User: The target is the phosphocarrier protein HPr from Leptospiraceae: MKQIQLKIREDSTGLHARPASLFVKVAASFPCEIFVIKDDIEVNGKSIMGLMMLALGPGTVFSVKAEGKMEEEALQALETLVVQNFETNAK

The starting antibody Fv, with its heavy (HC) and light (LC) chains each numbered sequentially, is: VH: EVQLVQSGAEVKKPGSSVKVSCKASGGTDPYNTVSWVRQAPGQGLEWMGAIFALFQIANYAQKFQGRVTITADESTSTAYMELSSLRSEDTAVYYCARKDLHKGTPDYWGQGTLVTVSS VL: NFMLTQPHSVSESPGKTVTISCTRSSGSITSHQVQWYQQRPGSAPTTVIYENNKRPSGVPDRFSGSIDSSSNSASLTISGLKTEDEADYYCQSYDSYSREYIFGGGTKLTVL

Computed backbone of the complex, before any changes:
Amino acid sequence: MKQIQLKIREDSTGLHARPASLFVKVAASFPCEIFVIKDDIEVNGKSIMGLMMLALGPGTVFSVKAEGKMEEEALQALETLVVQNFETNAK
Amino acid sequence: EVQLVQSGAEVKKPGSSVKVSCKASGGTDPYNTVSWVRQAPGQGLEWMGAIFALFQIANYAQKFQGRVTITADESTSTAYMELSSLRSEDTAVYYCARKDLHKGTPDYWGQGTLVTVSS
Amino acid sequence: NFMLTQPHSVSESPGKTVTISCTRSSGSITSHQVQWYQQRPGSAPTTVIYENNKRPSGVPDRFSGSIDSSSNSASLTISGLKTEDEADYYCQSYDSYSREYIFGGGTKLTVL
């Protein structure tokens, strides 16, 4: 089990439907369990409804926990996504 | 079972760019990462970056940020690494390594691609 | 970035046991998983240990990995050494501050 702390970028519009959907799709690609935590409220990181319930706005600090196979890779992917403000290298 | 085949050796002039390909064959998983690692003659291994292919999410070592671009083409199971503004210090063997996420298994490595940068 | 320090070279006789160390310079070795790669001369690397102590299919059980938090190090242990084990060995771990993988400097294993 591994856990990291992340922050929604200040220049973001927050974790609304499109960023939340991308986060969930990336999380779901990993075999491990993934959880998102804010203010001691833990939701399933593979659930878009759970994720949007946390209302992660610009500048919000939160945690991501991964447990199981590929847990480190999952956290690295999700951190990269958040740090890059949910932008991808579409080719 | 998965095999990685890289493009052939290249000789480049300083200031130019090189693009190395890495094609996977066999029972490939669409949920994969491809890493790029280089090795200068007589030196150790150096991580350059990686891509989560299906989502086109790439991450680069700080040393190469701004000079390296890693991409993937899912339709051909091929990843690419492009290194620009080449210098003699970039002379190295460039390896790709692939990990299938659902299997949670070790990397498979390509055979390596020698890139020689000389004036 | 932290560094992973390995001995430059180690040697041992066939049939004996060798241990290759991998010491992390700052932060804890337990923060991230350690991989070990074998590279025979003229060949691509191959994975011999992943996730600290797991062996890929086809890697003999005489290869083992361990973590020692007190010395802030990982170790690759090869028992029953064979001449075919003569290779360079690299450890690897993740630096969460720079978000990149770090290799150790490599260890040349000679089997006399």
């Amino acid at each position: 089990m591994k856990q990291i702390q992340l922050k929604i970028r200040e220049d973001s519009t927050g974790l609304h439907a499109r960023p939340a959907s991308l986060f969930v799709k990336v999380a779901a690609s990993f075999p491990c369990e993934i959880f998102v935590i804010k203010d001691d409220i833990e939701v399933n990181g593979k659930s878009i409804m759970g994720l949007m319930m946390l209302a992660l706005g610009p500048g919000t600090v939160f945690s991501v926990k991964a447990e199981g196979k590929m847990e480190e890779e999952a956290l690295q992917a999700l951190e990269t996504l958040v740090v890059q403000n949910f932008e991808t290298n579409a080719k | 079972e998965v095999q990685l085949v890289q493009s052939g050796a290249e000789v480049k002039k300083p200031g130019s760019s090189v693009k190395v390909s890495c094609k996977a064959s066999g029972g490939t998983d669409p949920y994969n990462t491809v890493s790029w690692v280089r090795q200068a003659p007589g030196q150790g291994l150096e991580w350059m970056g990686a891509i989560f292919a299906l989502f086109q999410i790439a991450n680069y070592a700080q040393k190469f940020q701004g000079r390296v671009t890693i991409t993937a083409d899912e339709s051909t199971s091929t990843a690419y690494m492009e290194l620009s503004s080449l210098r003699s210090e970039d002379t190295a063997v460039y390896y790709c390594a692939r990990k299938d996420l659902h299997k949670g298994t070790p990397d498979y490595w390509g055979q390596g691609t020698l890139v020689t940068v000389s004036s | 970035n932290f560094m992973l320090t390995q001995p430059h070279s180690v040697s041992e006789s066939p049939g004996k046991t060798v241990t290759i160390s991998c010491t992390r310079s700052s932060g804890s070795i337990t923060s991230h998983q350690v991989q070990w790669y074998q590279q025979r001369p003229g060949s691509a690397p191959t994975t011999v240990i992943y996730e600290n102590n797991k062996r890929p299919s086809g890697v003999p059980d005489r290869f083992s990995g361990s973590i020692d938090s007190s010395s802030n190090s990982a170790s690759l242990t090869i028992s029953g050494l064979k001449t075919e084990d003569e290779a360079d060995y690299y450890c690897q771990s993740y630096d969460s501050y720079s978000r990149e993988y770090i290799f150790g400097g490599g260890t040349k294993l000679t089997v006399l």

Expert: Every structure here is predicted, and each statement about binding is computed from the modelled interface rather than measured.

User: What does LC Tyr94Ala do in the first round?

Expert: LC Tyr94, in CDR-L3, rests against Gln76 on a target helix. With alanine, predicted binding is much weaker, so the starting design remains the reference. The variant has no reliable bound arrangement. Removing the ring probably takes away support for that helix.

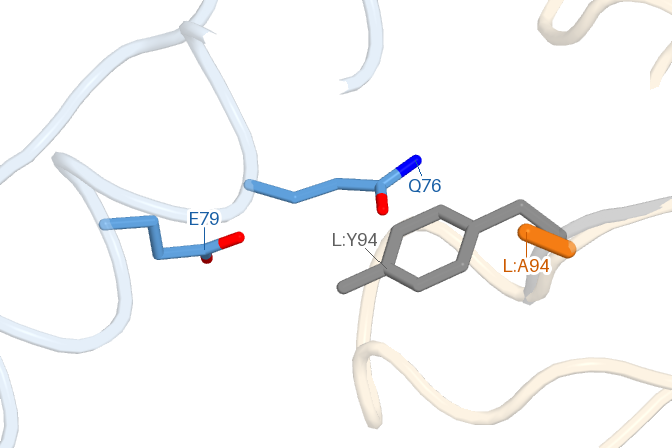
LC Tyr94Ala overlaid on the reference pose near target Gln76 and Glu79, with the old side chain gray, the new one orange and target residues blue. In every panel, a dashed line is a polar contact in that particular model; the description keeps to bonds found in a majority of the models.

User: And LC Tyr94Thr, at the same contact with target Gln76?

Expert: This too is predicted to weaken binding greatly, and the complex again cannot be modelled with confidence. Threonine keeps a hydroxyl, but it is presumably too short to fill the space of a tyrosine.

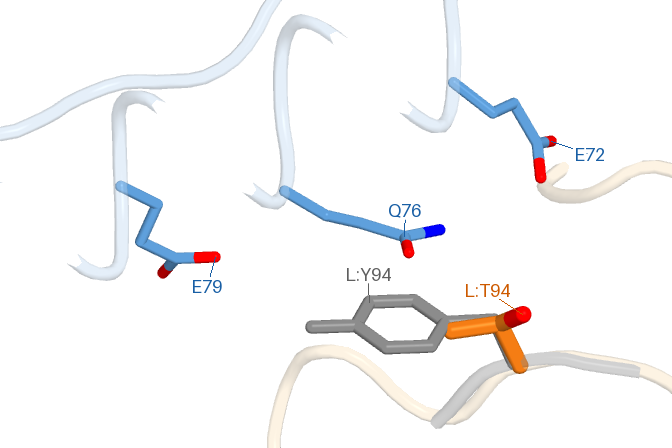
LC Tyr94Thr overlaid on the reference pose, beside target Glu72, Gln76 and Glu79.

User: What about LC Thr30Trp + LC Arg99Asn?

Expert: LC Thr30, in CDR-L1, hydrogen-bonds through its backbone to target Lys2, while LC Arg99, in CDR-L3, lies against target Glu79 and Val83. Predicted binding is weaker, and the pair is dropped. The placement is too uncertain to read new contacts, so the cause could be tryptophan's bulk, asparagine's shorter reach or both.

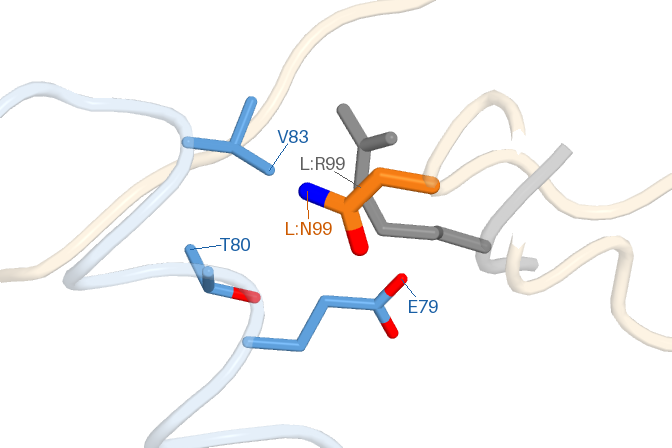
LC Arg99Asn with target Glu79, Thr80 and Val83.

User: How does HC Phe55His fare?

Expert: HC Phe55, in CDR-H2, sits against target Lys25 and Val26, both in a helix. The substitution is predicted to strengthen binding, and this variant becomes the reference. Histidine keeps both contacts and adds hydrogen bonds to target Ser29 and the Lys25 backbone. Elsewhere, HC Ile57 reaches target Val26, and LC His32 loses its bond to target Glu72. A ring with polar nitrogens seems to suit this partly polar surface.

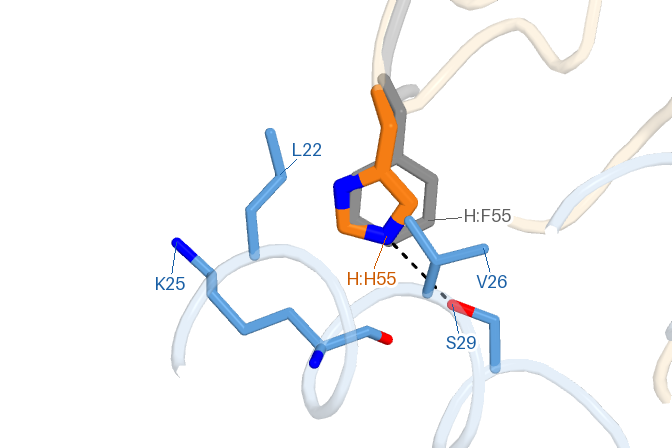
HC Phe55His with target Leu22, Lys25, Val26 and Ser29.

User: What happens with HC Ile51Thr?

Expert: HC Ile51, in CDR-H2, only grazes target Asn89. Predicted binding is weaker, so isoleucine stays. Threonine is just as peripheral, but other contacts shift: HC Tyr31, Phe52 and His55 lose packing against target Ser29, Phe30 and Lys25 respectively, while HC Ala53, Gln56 and Ile57 gain contacts. Isoleucine may matter indirectly, by holding the loop in shape.

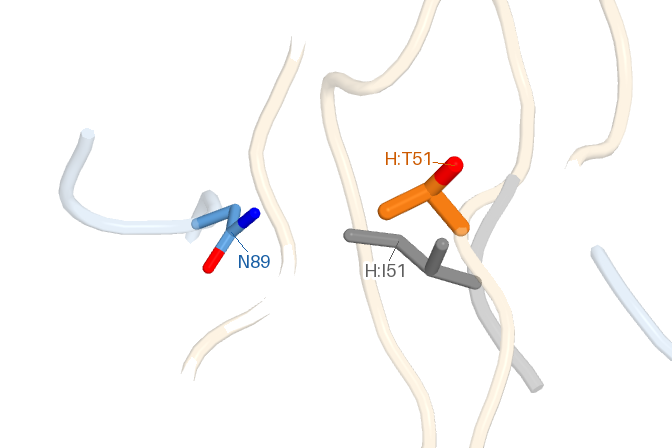
HC Ile51Thr near target Asn89.

User: And HC His55Asn + LC Ser31Ile?

Expert: HC His55 contacts target Lys25, Val26 and Ser29, and the backbone of LC Ser31, in CDR-L1, bonds to target Lys2. Together the substitutions are predicted to weaken binding sharply, and neither is kept. No dependable model of the complex emerges. Asparagine may miss the ring's packing, or isoleucine may crowd its loop, but this round cannot separate the two.

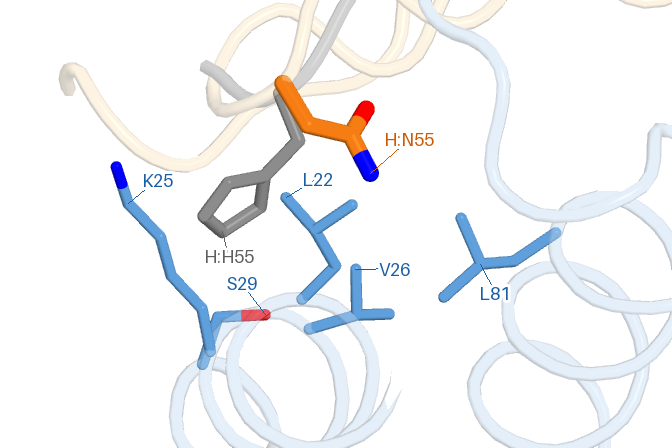
HC His55Asn with target Lys25, Val26, Ser29 and nearby residues.

User: What does HC Ile57Leu do?

Expert: In the reference, HC Ile57 of CDR-H2 touches target Val26, Thr80 and Leu81. Predicted binding is stronger with leucine, which joins HC His55 in the new reference. It keeps target Thr80 and Leu81 and trades Val26 for Ala77. The two side chains are the same size, so moving the branch point probably improves the fit to this largely nonpolar patch.

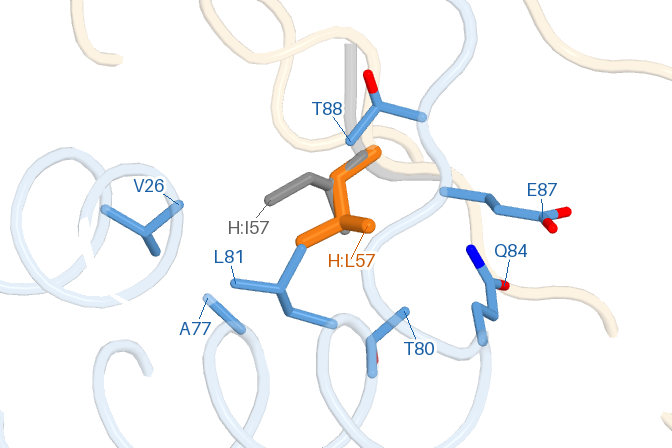
HC Ile57Leu among target residues including Val26, Ala77, Thr80 and Leu81.

User: What if HC His55Phe is made on this reference?

Expert: Here HC His55 lies against target Lys25 and Val26 and hydrogen-bonds to Ser29. Going back is predicted to weaken binding, so histidine remains. Phenylalanine touches the same residues but cannot form the hydrogen bond, which supports the idea that the ring's polarity is useful.

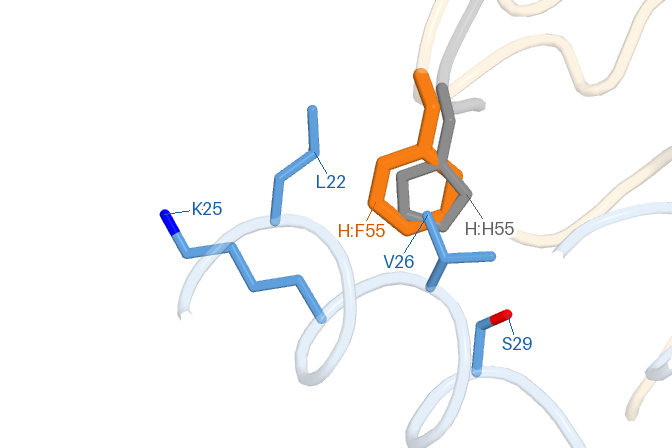
HC His55Phe beside target Leu22, Lys25, Val26 and Ser29.

User: How about HC Phe52Leu + HC Gly104Glu?

Expert: HC Phe52, in CDR-H2, contacts target Phe30 and Ala77, while HC Gly104, in CDR-H3, just brushes target Lys69 and Met70. Predicted binding is much stronger, and both substitutions enter the reference. HC Leu52 settles against target Val26 and Phe30, and HC Glu104 forms a salt bridge with target Lys69.

Around them, HC His55 regains its bond to the target Lys25 backbone, HC Leu57 reaches target Val26 and HC Leu101 reaches target Ser29, though LC Thr30 lets go of target Lys2. The smaller leucine may let CDR-H2 sit closer, or the charge pair may help. This round alone cannot assign the credit.

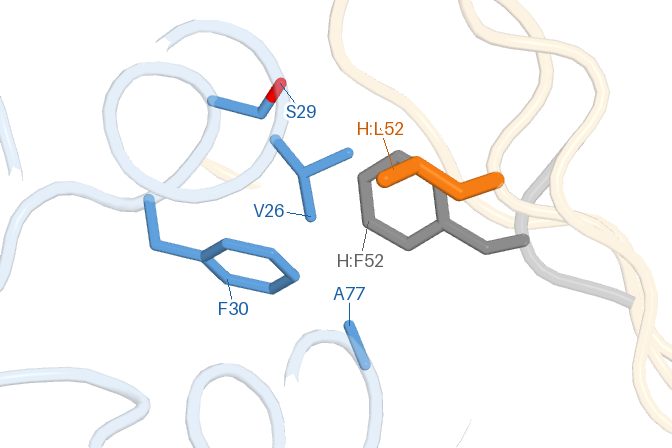
HC Phe52Leu with target Val26, Ser29, Phe30 and Ala77.

User: What comes of HC Leu101Glu?

Expert: HC Leu101, in CDR-H3, nestles against target Ser29, Phe30 and Met70. Glutamate is predicted to weaken binding greatly and is not kept. It retains only the Met70 contact. HC Leu52 and Leu57 also lose target Val26, and HC His102 loses its bond to the target Ser29 backbone. The likely cost is placing a charge against a hydrophobic patch.

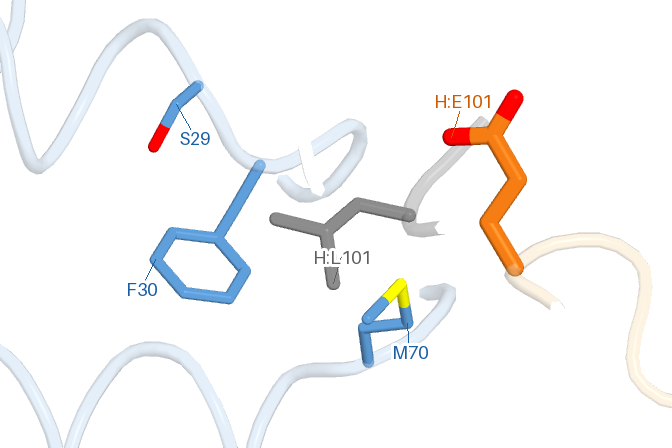
HC Leu101Glu with target Ser29, Phe30 and Met70.

User: And HC Leu52Ser + LC Gln33His?

Expert: HC Leu52 covers target Val26 and Phe30. LC Gln33, in CDR-L1, touches target Glu72 and bonds to it through its own backbone. Predicted binding is far weaker, so the reference holds. LC His33 preserves those contacts, but HC Ser52 makes no consistent contact, and HC His55 and Leu57 lose target Lys25 and Val26 respectively. LC Glu51 also comes near the like-charged target Glu73. Lost hydrophobic packing at HC 52 is the likelier cause, although it is not tested alone.

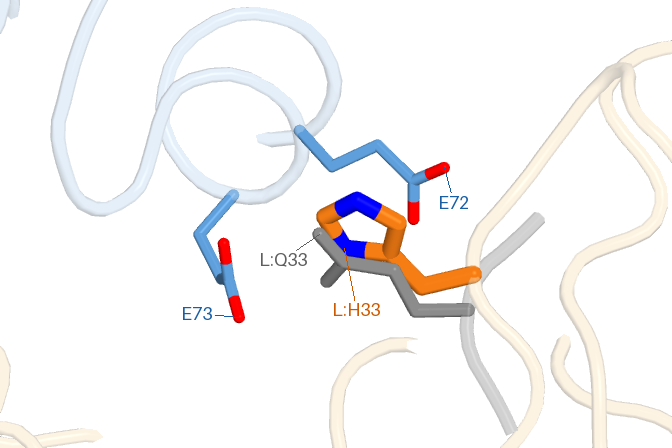
LC Gln33His with target Glu72 and Glu73.

User: What about HC Glu104Asp + LC Tyr101Leu?

Expert: HC Glu104 pairs with target Lys69, and LC Tyr101, in CDR-L3, hydrogen-bonds to target Gln76. The combination is predicted to weaken binding and is set aside. Aspartate still touches Lys69 but forms no salt bridge, LC Leu101 has no stable partner, and HC Leu101 loses target Met70. Either missing polar interaction could be responsible.

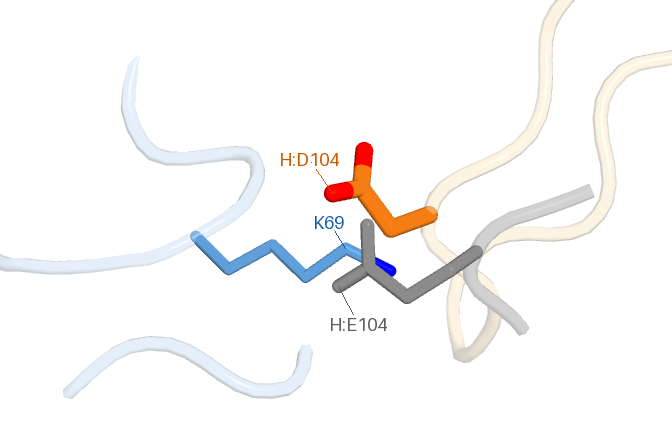
HC Glu104Asp beside target Lys69.

User: What does LC Gln33Glu do?

Expert: LC Gln33 has its packing and backbone hydrogen bond with target Glu72. Predicted binding is about the same, and the reference keeps glutamine. Glutamate holds both contacts despite the nearby negative charges of target Glu72 and Glu73, and LC His32 gains packing against Glu72. The position may be tolerant because its hydrogen bond uses the backbone.

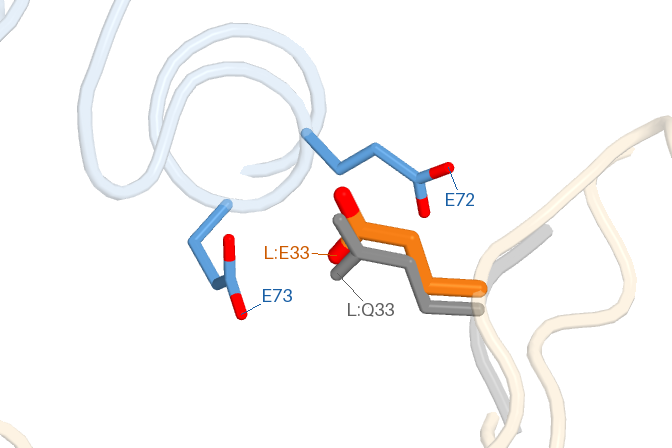
LC Gln33Glu with target Glu72 and Glu73.

User: How does HC Leu101Phe compare?

Expert: The leucine touches target Ser29, Phe30 and Met70. Phenylalanine leaves predicted binding essentially unchanged and is not adopted. It covers the same residues and adds a backbone hydrogen bond to target Lys69, while the HC His102 bond to target Ser29 and the HC Glu104 salt bridge disappear. The patch appears to accept a larger hydrophobic group, with gains and losses roughly cancelling.

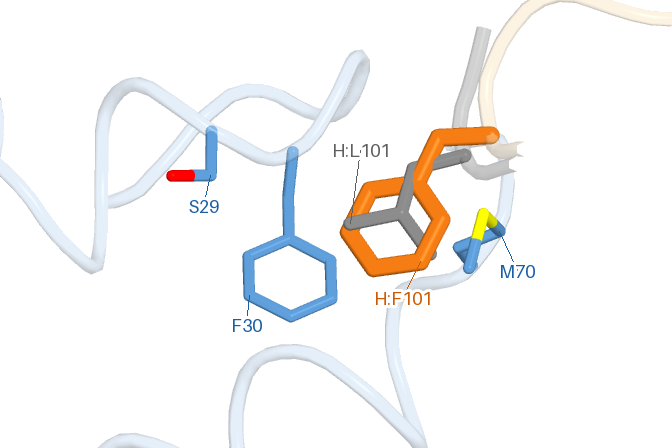
HC Leu101Phe with target Ser29, Phe30 and Met70.

User: And HC Glu104Gly?

Expert: HC Glu104 lies against target Lys69 and forms the salt bridge. Predicted binding hardly changes with glycine, so the reference stays. Glycine only skims Lys69, and HC Leu101 loses target Met70. The salt bridge seems to add little, perhaps because water competes for both charges. This isolates HC Phe52Leu as the main source of the gain in their shared round. It also suggests that LC Tyr101Leu was the costly partner of HC Glu104Asp.

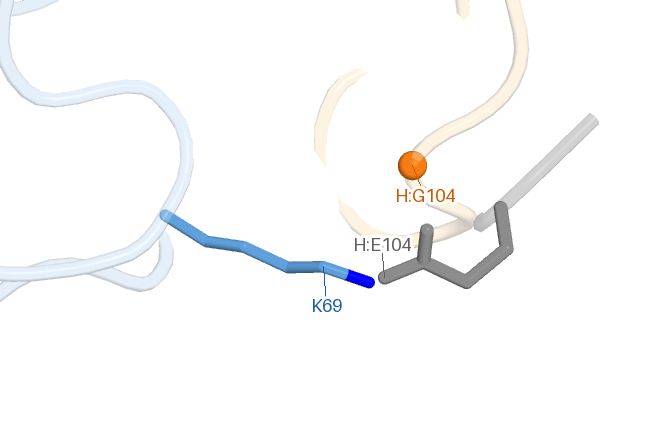
HC Glu104Gly beside target Lys69.

User: What happens with HC Tyr31Leu + LC Arg99Asn?

Expert: HC Tyr31, in CDR-H1, leans on target Ser29, and LC Arg99 on target Glu79 and Val83. Predicted binding is much weaker, and both are discarded. There is no trustworthy pose from which to read contacts. Both rounds containing LC Arg99Asn lose ground, which hints that the long arginine matters, but each includes another substitution.

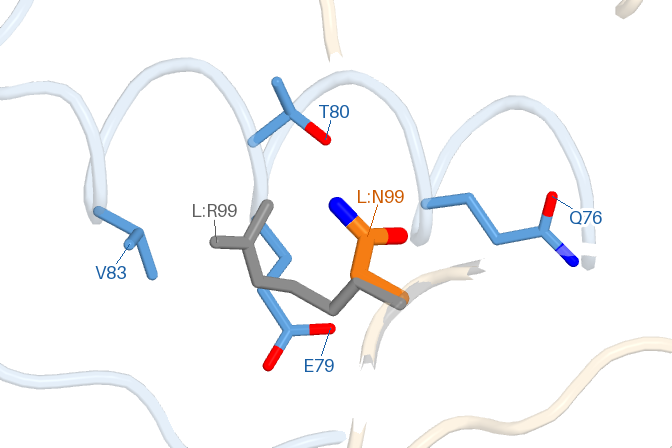
LC Arg99Asn overlaid on the reference pose, with target Gln76, Glu79, Thr80 and Val83.

User: What about LC Tyr94Leu?

Expert: LC Tyr94 still rests against target Gln76. Leucine is predicted to weaken binding greatly, so tyrosine stays. Leucine touches target Glu72 and Gln76, and LC His32 and Arg99 gain contacts, but LC Tyr101 loses its hydrogen bond to Gln76. Taken with alanine and threonine, this suggests that the site needs tyrosine's shape or reach, possibly to position Gln76.

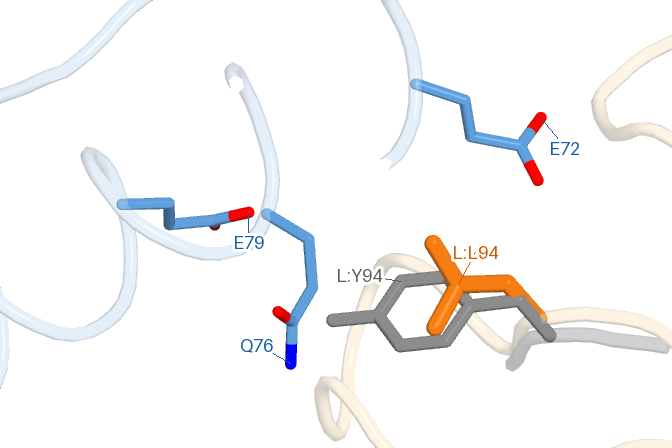
LC Tyr94Leu with target Glu72, Gln76 and Glu79.

User: And HC Leu101Ile?

Expert: HC Leu101 contacts target Ser29, Phe30 and Met70. With isoleucine, predicted binding is about level, and leucine is retained. Isoleucine gives up Ser29 but keeps Phe30 and Met70, so covering that hydrophobic pair is probably what counts.

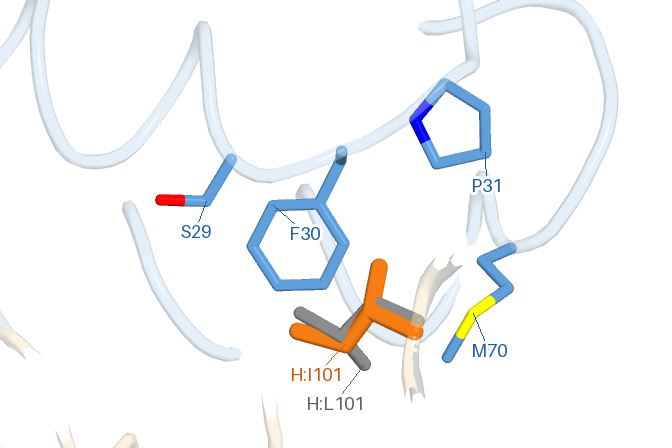
HC Leu101Ile with target Ser29, Phe30, Pro31 and Met70.

User: Which design ranks highest overall?

Expert: The one carrying HC Phe52Leu + HC Phe55His + HC Ile57Leu + HC Gly104Glu. Its predicted binding is much stronger than the starting design's, and its interface is modelled with confidence.

Its sequence is: VH: EVQLVQSGAEVKKPGSSVKVSCKASGGTDPYNTVSWVRQAPGQGLEWMGAILALHQLANYAQKFQGRVTITADESTSTAYMELSSLRSEDTAVYYCARKDLHKETPDYWGQGTLVTVSS VL: NFMLTQPHSVSESPGKTVTISCTRSSGSITSHQVQWYQQRPGSAPTTVIYENNKRPSGVPDRFSGSIDSSSNSASLTISGLKTEDEADYYCQSYDSYSREYIFGGGTKLTVL

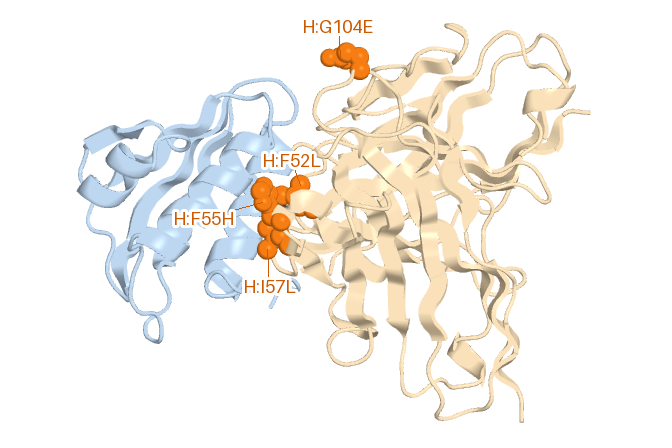
The whole final complex, with the target pale blue, the binder pale orange and the side chains that differ from the start as orange spheres.

User: What does this target want from a binder?

Expert: The predictions favor well-fitted hydrophobic side chains over target Val26, Phe30, Met70, Ala77 and Leu81. That means leucine at HC 52 and HC 57, and leucine, isoleucine or phenylalanine at HC 101. At the more polar edge, by target Lys25 and Ser29, they favor histidine at HC 55, which can both pack and hydrogen-bond.

Around target Gln76 they favor tyrosine at LC 94 and, less certainly, at LC 101. HC Ile51 is worth keeping despite its minimal contact, and LC Arg99 may be too, though its evidence comes only from paired substitutions. There is more freedom at HC 104, where glutamate and glycine are comparable, and at LC 33, which accepts glutamine or glutamate.

The changes to avoid, according to the predictions, are a smaller nonaromatic residue at LC 94, a negative charge at HC 101 and probably a small polar residue at HC 52.